Mutating an antibody Fv against a plant cupin domain

The surface covered by this antibody Fv was a patch of strands and loops on an (S)-ureidoglycine aminohydrolase cupin domain-containing protein from Mesangiospermae. It mixed exposed hydrophobic side chains with basic and acidic ones.

Target: MATITMTPPWSSFSMKSSSREHKNSGSCSRLCQSIKAMRIEKPLEELYNVRVERNVSKERLAELGVSKWSVWKTGKCKLPWDWHVDQLVYIEEGEVRVVPEGSERFMRFVAGDLVRYPKWFEADLWFNDFYQERYKFRAYGDD

Starting Fv: VH: QITLKESGPTLVKPTQTLTLTCTFSGFSLDDDDDTFSWIRQPPGKALEWLASINDDDSKRYNPSLKSRLTVTKDTSKNQVVLTMTNMDPVDTATYYCAREEFFTFEYWGQGTLVTVSS VL: DIQMTQSPSSLSTSVGDRVTITCRASQDIDILLAWYQQKPGKAPKLLIYDASKLQSGVASRFSGSGSGTDFTFTISSLQPEDVATYFCQQSYVLLYTFGQGTKLEIK

Folding the sequences together gives this model.
């Protein structure tokens, strides 16, 4: 894992977000309620309110100011994460597989994707090779 | 360097409870998040995934067997334990523990054959 | 559950021959398929993941291809040490399921 990159903040960066300390039992109960009330084969992104734009244009990236966002890199690893604030992520290289807490399915995001992870989302993030993203936490009132 | 080894009884009687222990070593838990799984293979048949346990103690079970399975972990002993209740002759199989990595199984124990018969 | 069906069930061929084994999933699993080799009395060995990616330390004569529901595993030139049973595994859902296996023998 660490043999691909010696990036010092990769594990500590996810730890510094401190979002992992929050326990939110509500996400499981919302999923269970959805299953009882309707057709259960919704896209996983819709069930967890994770938004994705694929193959984002250079104009869109410039509009968002992605070149000024923070950079995060990792290699092969698995990281549990809790979001205590919305996060925008643009994936520059590699792939992440996102396994929501309690789910038997996962989302797959690749280079060129712009992803918004919502506040209170809990998941395991899986990486099998070098991965680099740019990210921005949504400041209070940015919505 | 990474090793996994299954231990437990090789013969159980129908209705008895099987307890198997996997002892692991050869890597640092400080730097990695580990998922361990139990997988069985009846003689001449396909592998069947039974259960997994993550480093944070969250667990997954094969739904067809969930009522009969319990997986636990003792990090102080570097052990993962599988308990399977109400054994039946159809449960005769080689039982493996394995380390799950990126949705596949790269590291396996050598397996232990458990025979269920009167 | 996602059913994985392999073909053929067994195969007997000569050293140096090209070997092809197929695996079919009961639903679209994207590229989320692995291939294992299992020799008699031994645990499985991972050869290929994500349909086509060769695991570290695995000989280059092994390869895989496919996406969706139809996958192919190939040994370009069969060697004596390749006598084994070969399995596919899907990881599209975390209820992992395995193919029934293809037993490969040398004439």
């Amino acid at each position: 894992m660490a043999t691909i990159t010696m990036t010092p903040p990769w594990s500590s960066f996810s730890m510094k977000s401190s979002s992992r300390e929050h326990k939110n039992s509500g996400s499981c109960s919302r999923l269970c309620q959805s299953i009882k009330a309707m057709r259960i084969e919704k896209p996983l992104e819709e069930l967890y309110n994770v938004r994705v734009e694929r193959n984002v244009s250079k104009e869109r990236l410039a509009e968002l100011g992605v070149s000024k966002w923070s950079v995060w890199k990792t290699g092969k690893c698995k990281l549990p994460w809790d979001w205590h604030v919305d996060q925008l992520v643009y994936i520059e290289e590699g792939e992440v597989r996102v396994v929501p807490e309690g789910s038997e399915r996962f989302m797959r995001f690749v280079a060129g994707d712009l992803v918004r992870y919502p506040k209170w989302f809990e998941a395991d993030l899986w990486f099998n090779d070098f991965y680099q993203e740019r990210y921005k936490f949504r400041a209070y009132g940015d919505d | 360097q990474i090793t996994l080894k299954e231990s437990g009884p090789t013969l159980v009687k129908p209705t008895q409870t099987l307890t198997l222990t996997c002892t692991f070593s050869g890597f640092s838990l400080d730097d990695d998040d580990d998922t361990f799984s139990w997988i069985r293979q009846p003689p001449g048949k396909a592998l069947e995934w039974l259960a997994s346990i993550n480093d944070d103690d969250s667990k997954r079970y094969n739904p067809s067997l969930k009522s009969r399975l319990t997986v636990t972990k003792d990090t102080s002993k570097n052990q993962v334990v599988l308990t399977m209740t109400n054994m039946d002759p159809v449960d005769t199989a080689t039982y493996y523990c394995a380390r799950e990595e990126f949705f596949t199984f790269e590291y396996w124990g050598q397996g232990t054959l458990v025979t269920v018969s009167s | 559950d996602i059913q994985m069906t392999q073909s053929p069930s067994s195969l007997s061929t000569s050293v140096g021959d090209r070997v092809t084994i197929t695996c079919r999933a009961s639903q679209d699993i994207d590229i989320l398929l692995a291939w294992y080799q299992q020799k008699p009395g031994k645990a499985p060995k991972l050869l290929i993941y994500d349909a086509s990616k060769l695991q570290s330390g695995v000989a280059s004569r092994f390869s895989g291809s496919g996406s969706g529901t139809d996958f192919t595993f190939t040994i370009s030139s069969l060697q004596p040490e390749d006598v084994a049973t070969y399995f596919c595994q899907q990881s599209y859902v975390l209820l992992y399921t395995f193919g029934q296996g293809t037993k490969l023998e040398i004439k």

All structures, and all judgments of whether binding rose, fell or held, were computed rather than measured. Numbering is sequential along each chain.

Initially, heavy-chain F102 and F103 in CDR-H3 lay against target R97 and W126, while acidic binder residues paired with target K76, R97 and R108. Each variant was built on the current lead, the best design so far.

Heavy-chain F103→Y and light-chain Y49→V came first. F103 had rested on target R97, V99, F106 and W126, while framework Y49 grazed target N128. Owing to these mutations, the complex was predicted to weaken greatly. No reliable pose emerged. A hydroxyl may suit that greasy patch poorly, but either mutation could have been responsible.

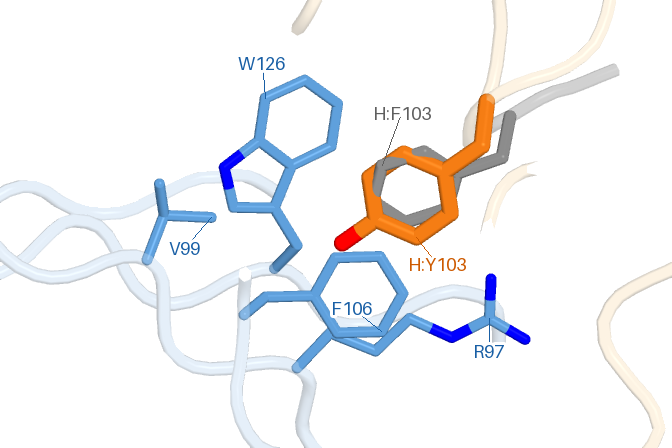
Heavy-chain F103→Y, with the old side chain gray, the new one orange, and target R97, V99, F106 and W126 blue. In every panel, a dashed line is a polar contact in that particular model; the text goes by what most predictions agree on, which may be fewer bonds.

Heavy-chain D32→N changed a residue without stable contacts, and light-chain L32→D one that leaned on target F106. Following these mutations, predicted binding was enhanced, and both were kept. The new aspartate still touched F106 and added a salt bridge to target R108, plausibly rewarding negative charge at this basic edge. Heavy-chain N32 remained unengaged.

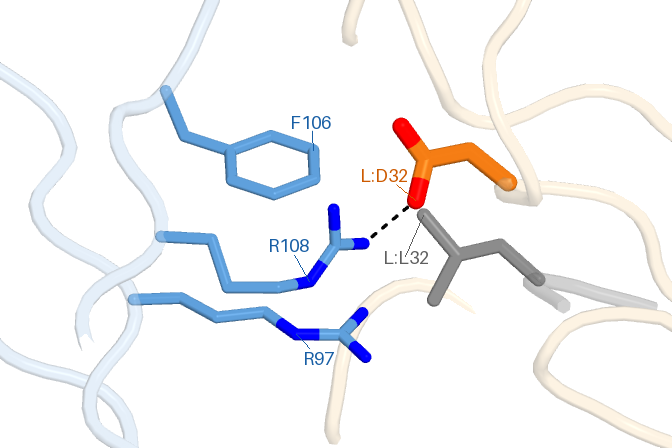
Light-chain L32→D beside target R97, F106 and R108.

Heavy-chain N54→W replaced a hydrogen-bond partner of target D124, while light-chain V93→T altered a contact with target E104. Compared with the current lead, this variant gained predicted affinity and took its place. The tryptophan spread across target K78, V99, D124 and W126, whereas the threonine only brushed target E104 and R105. The broad ring probably helped, though its effect was not isolated.

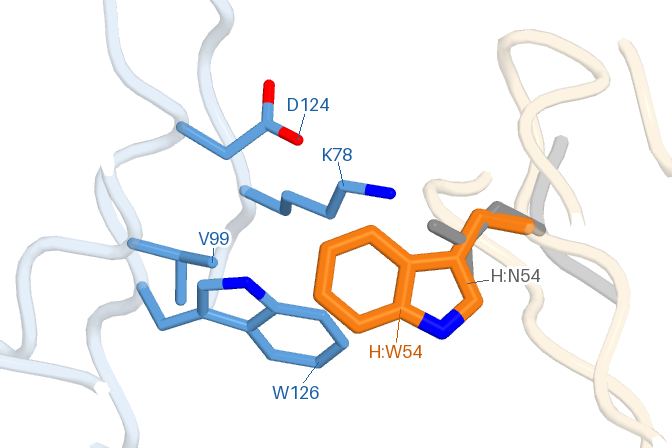
Heavy-chain N54→W beside target K78, V99, D124 and W126.

Heavy-chain D55→E and S58→H both lay in CDR-H2, where D55 formed a salt bridge with target K78 and S58 had no lasting partner. With the current lead as the baseline, predicted affinity held level, and neither was adopted. E55 merely skimmed target K78 and P80, and H58 target E101, suggesting that the bridge was dispensable.

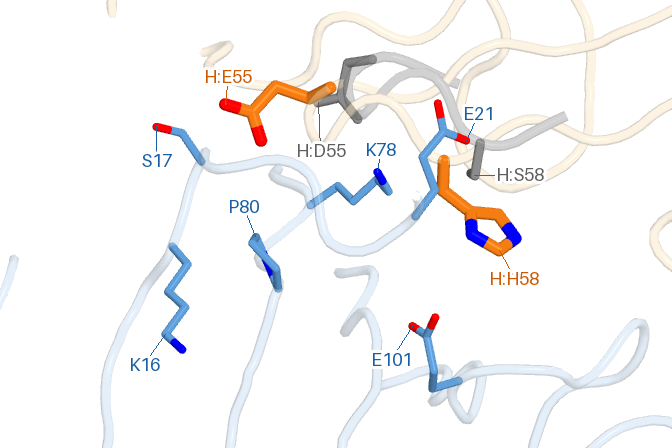
Heavy-chain D55→E and S58→H with target residues including K78, P80 and E101.

Light-chain S91→T and L94→Y altered CDR-L3. S91 had grazed target F106, while L94 sat against target V99 and E104, sharing a backbone hydrogen bond with the latter. Were the binder to take on both, the expected result would be a severe loss of binding. The variant could not be placed reliably; the added bulk may have disturbed the loop's fit.

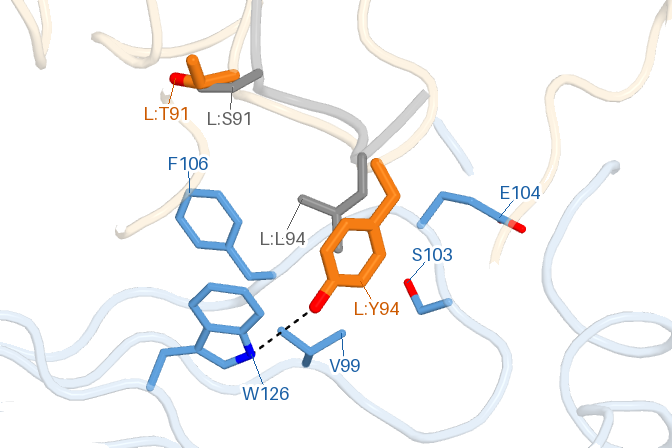
Light-chain S91→T and L94→Y near target V99, E104 and F106.

Heavy-chain D57→K reversed an unengaged charge, and light-chain D50→A removed an acid that paired with target R97 but also lay near target E95. Assessed against the target, the variant was predicted to bind about as strongly as the current lead, which stayed. Alanine scarcely reached R97; relief from repulsion by E95 may have offset the lost bridge.

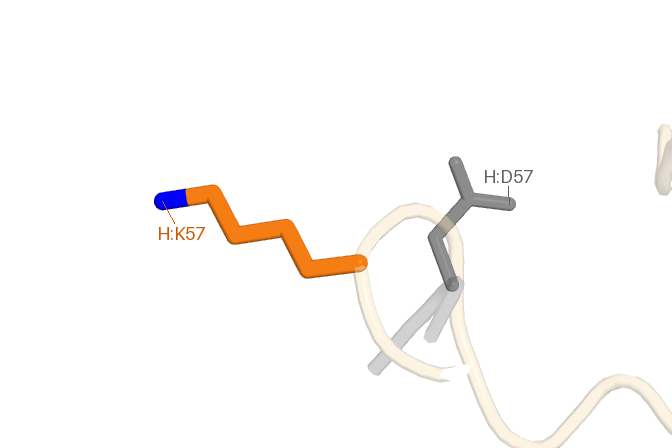
Heavy-chain D57→K, with the old binder overlaid on the new pose and no target residue near enough to draw.

Heavy-chain D55→N and light-chain D30→S removed acids paired with target K78 and R108, respectively. With these mutations, the modelled complex stayed about as stable, and neither was kept. Both positions lost contact, but the pose shifted, and heavy-chain D34 and D56 formed salt bridges with target K76 and K78, perhaps compensating.

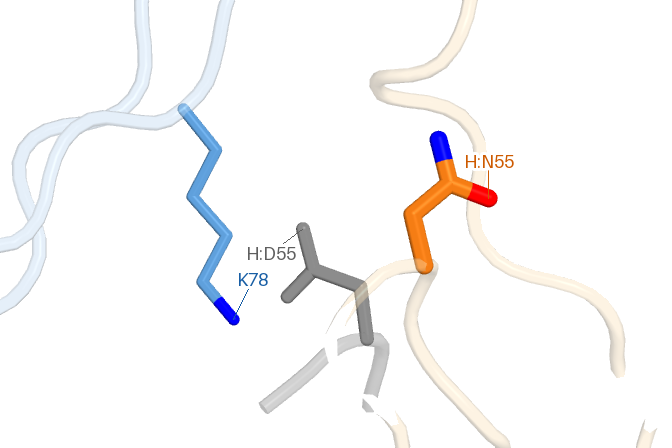
Heavy-chain D55→N beside target K78.

Light-chain Y92→W enlarged a ring that skimmed target E104, R105 and F106, while light-chain L94→H replaced the leucine on target V99 and E104. Following these mutations, predicted binding was sharply reduced. There was no dependable pose to explain it, although a second loss involving L94 hinted that the leucine mattered.

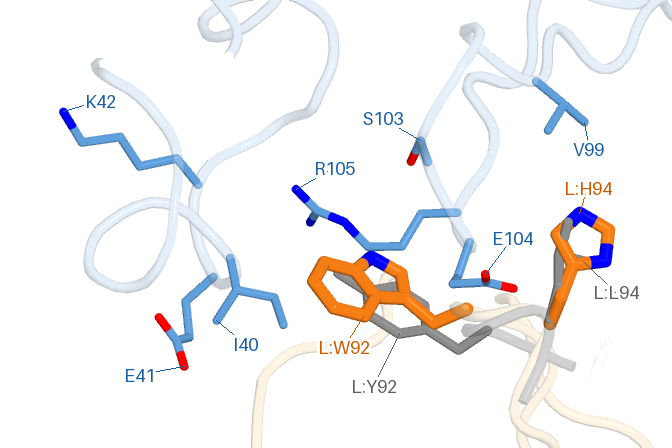
Light-chain Y92→W and L94→H with target residues including V99, E104 and R105.

Heavy-chain D33→I changed a neighbor of target K78, and heavy-chain W54→K replaced the ring spanning target K78, V99, D124 and W126. In comparison to the current lead, predicted affinity was essentially unchanged, so the variant was set aside. I33 lay against target C77 and K78, with a backbone hydrogen bond to K78, and K54 paired with target D124. Together these may have replaced the ring's packing.

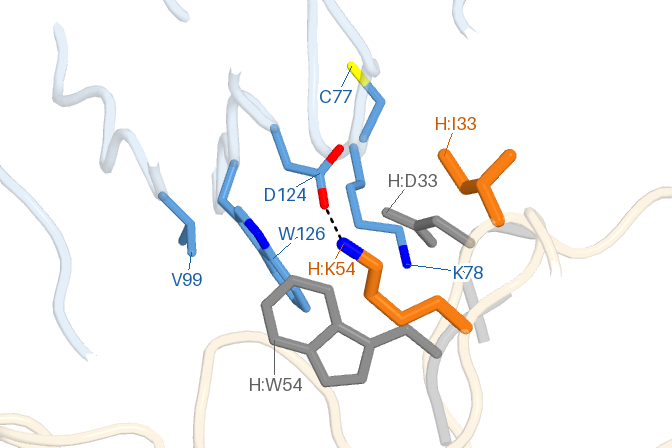
Heavy-chain D33→I and W54→K near target C77, K78, V99, D124 and W126.

Light-chain D32→Y and D50→E changed the salt-bridge partners of target R108 and R97, respectively; D32 also touched target F106. Against the current lead, the pair lowered predicted affinity greatly. Without a trustworthy pose, the contacts offered no explanation, and neither mutation could be blamed alone.

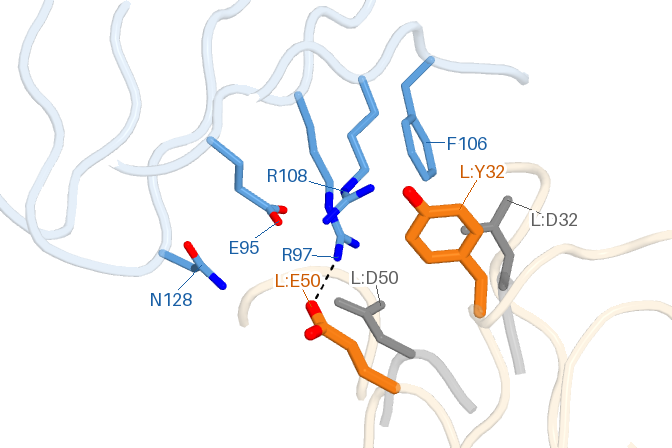
Light-chain D32→Y and D50→E near target E95, R97, F106 and R108.

Heavy-chain F102→H came with light-chain Y92→W. F102 had nestled against target R97, W126, F127 and N128, while Y92 lightly met target E104 through F106. Were the binder to adopt both, a large loss of binding would be expected. No pose was convincing. Histidine, smaller and more polar, may have packed poorly, but Y92→W had now appeared in two losses.

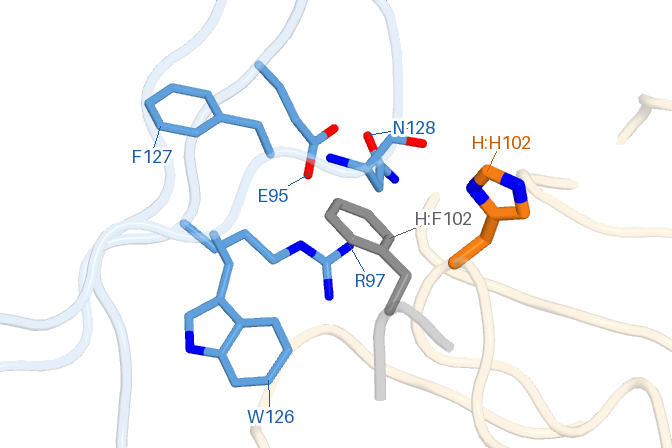
Heavy-chain F102→H beside target R97, W126, F127 and N128.

Heavy-chain D33→Q and S58→K changed a contact with target K78 and an unengaged serine, respectively. This variant was predicted to bind more strongly than the current lead and replaced it. Q33 settled on target C77, K58 bridged target E101 and D124, and heavy-chain D56 paired with target K78. Lysine's reach and charge probably suited the two acids, which histidine had not bridged.

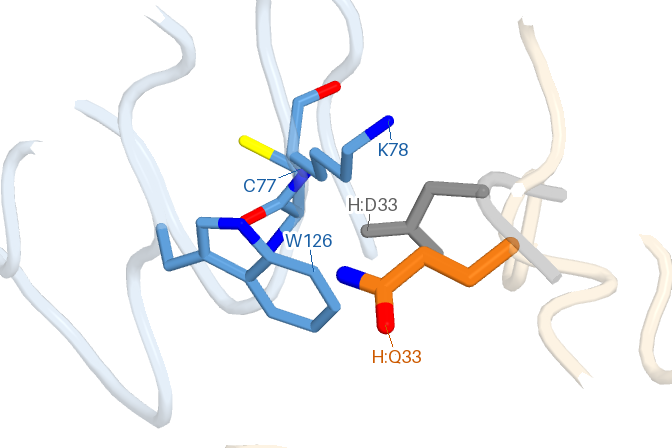
Heavy-chain D33→Q beside target C77, K78 and W126.

Heavy-chain K58→Y replaced that bridging lysine, and heavy-chain F102→Y added a hydroxyl to the ring on target R97 and W126 through N128. Owing to these mutations, the modelled complex weakened greatly. The pose shifted and Y58 made no stable contact, while Y102 kept its packing and hydrogen-bonded to target E95 and R97. Lost salt bridges or the cost of burying a hydroxyl may have outweighed those bonds.

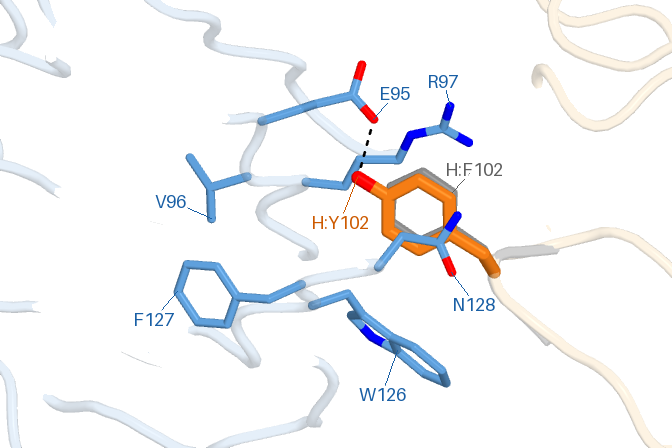
Heavy-chain F102→Y near target E95, R97 and W126, with the old binder overlaid on the new pose.

Heavy-chain D30→W changed a residue without a regular partner, and heavy-chain R60→F removed a hydrogen bond to the backbone of target S103. Following these mutations, predicted binding was enhanced, and both were carried forward. F60 rested on target E104, while W30 stayed unengaged. Heavy-chain T35, D56 and K58 gained packing on target W126, P80 and D124, suggesting a closer overall fit.

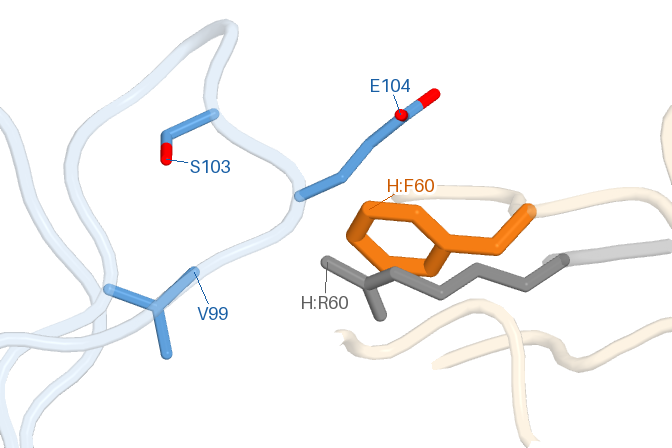
Heavy-chain R60→F beside target V99, S103 and E104.

Heavy-chain E100→R reversed a charge against target W126, and light-chain D32→T removed an acid paired with target R108. Relative to the current lead, the variant lost predicted affinity. R100 still touched W126, but T32 only grazed target R97 and F106. A more positive binder plausibly suited the nearby basic residues less well.

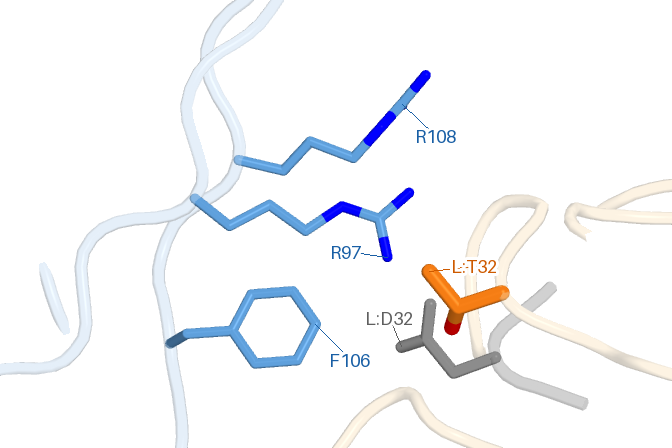
Light-chain D32→T beside target R97, F106 and R108.

Heavy-chain W30→D restored the original residue at a noncontacting position, while light-chain D32→Y replaced the same partner of target R108. With the current lead as the baseline, the pair kept predicted affinity about level and was not retained. Y32 lay across target R97, F106 and R108, so packing may have substituted for charge pairing. The earlier loss with this tyrosine might therefore have reflected light-chain D50→E or the different background.

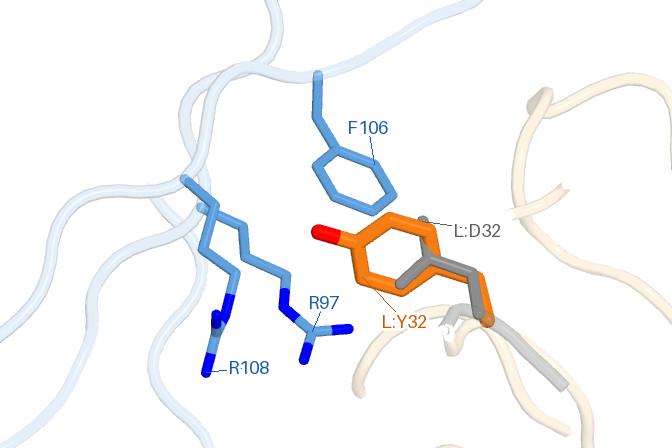
Light-chain D32→Y beside target R97, F106 and R108.

Heavy-chain T35→G removed a side chain touching target W126, and light-chain L94→Y enlarged the one on target V99 and E104. Were the binder to carry both, the predicted result would be a loss of binding. G35 lost contact, while Y94 kept the leucine's contacts and added backbone partners at target R105 and F106. However, the pose shifted and heavy-chain W54 left target K78 and D124, so local gains may have cost contacts elsewhere.

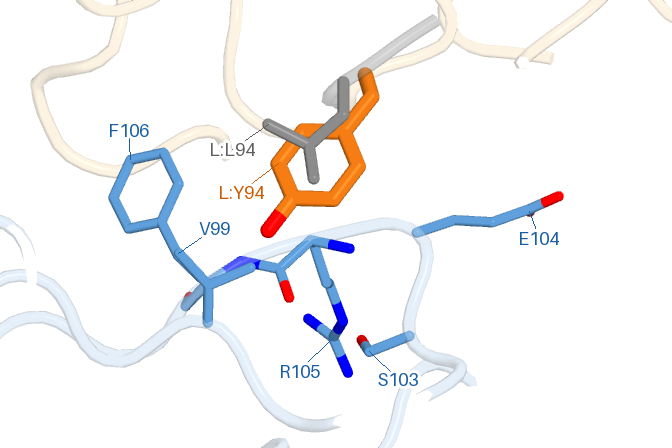
Light-chain L94→Y beside target V99, S103, E104, R105 and F106.

The best design carried heavy-chain D30→W, D32→N, D33→Q, N54→W, S58→K and R60→F, with light-chain L32→D and V93→T. It was predicted to bind far better than the starting Fv, through a confidently modelled interface.

Final Fv: VH: QITLKESGPTLVKPTQTLTLTCTFSGFSLWDNQDTFSWIRQPPGKALEWLASIWDDDKKFYNPSLKSRLTVTKDTSKNQVVLTMTNMDPVDTATYYCAREEFFTFEYWGQGTLVTVSS VL: DIQMTQSPSSLSTSVGDRVTITCRASQDIDIDLAWYQQKPGKAPKLLIYDASKLQSGVASRFSGSGSGTDFTFTISSLQPEDVATYFCQQSYTLLYTFGQGTKLEIK

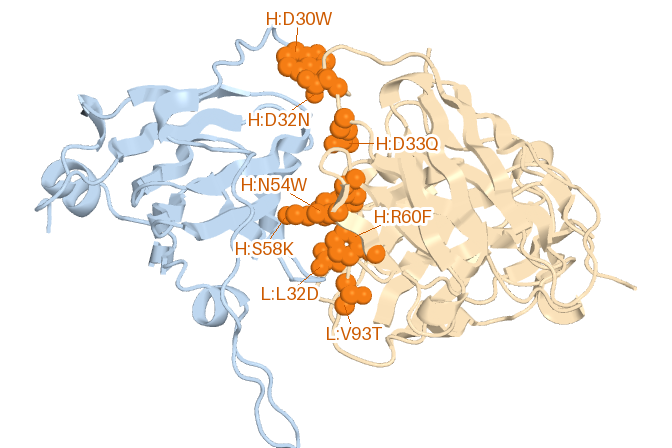
The final complex, with the target pale blue, the binder pale orange and side chains differing from the start as orange spheres.

For this target, the predictions favored a hydrophobic center: heavy-chain F102 and F103 over target R97 and W126, and light-chain L94 against target V99 and E104. In heavy-chain CDR-H2, they favored a broad ring at 54, although lysine was tolerated there in one pairing, a lysine at 58 reaching target E101 and D124, and phenylalanine at 60 against target E104. Light-chain position 32 suited an acid facing target R108, or, in one background, a tyrosine packing against it. Salt bridges from heavy-chain D55 and light-chain D30 and D50 appeared more expendable.

The predictions disfavored every variant that put a more polar ring at heavy-chain 102 or 103 or light-chain 94, even when it added hydrogen bonds, and also the joint removal of the acids at heavy-chain 100 and light-chain 32. Because mutations came in pairs, each of these preferences remained an inference.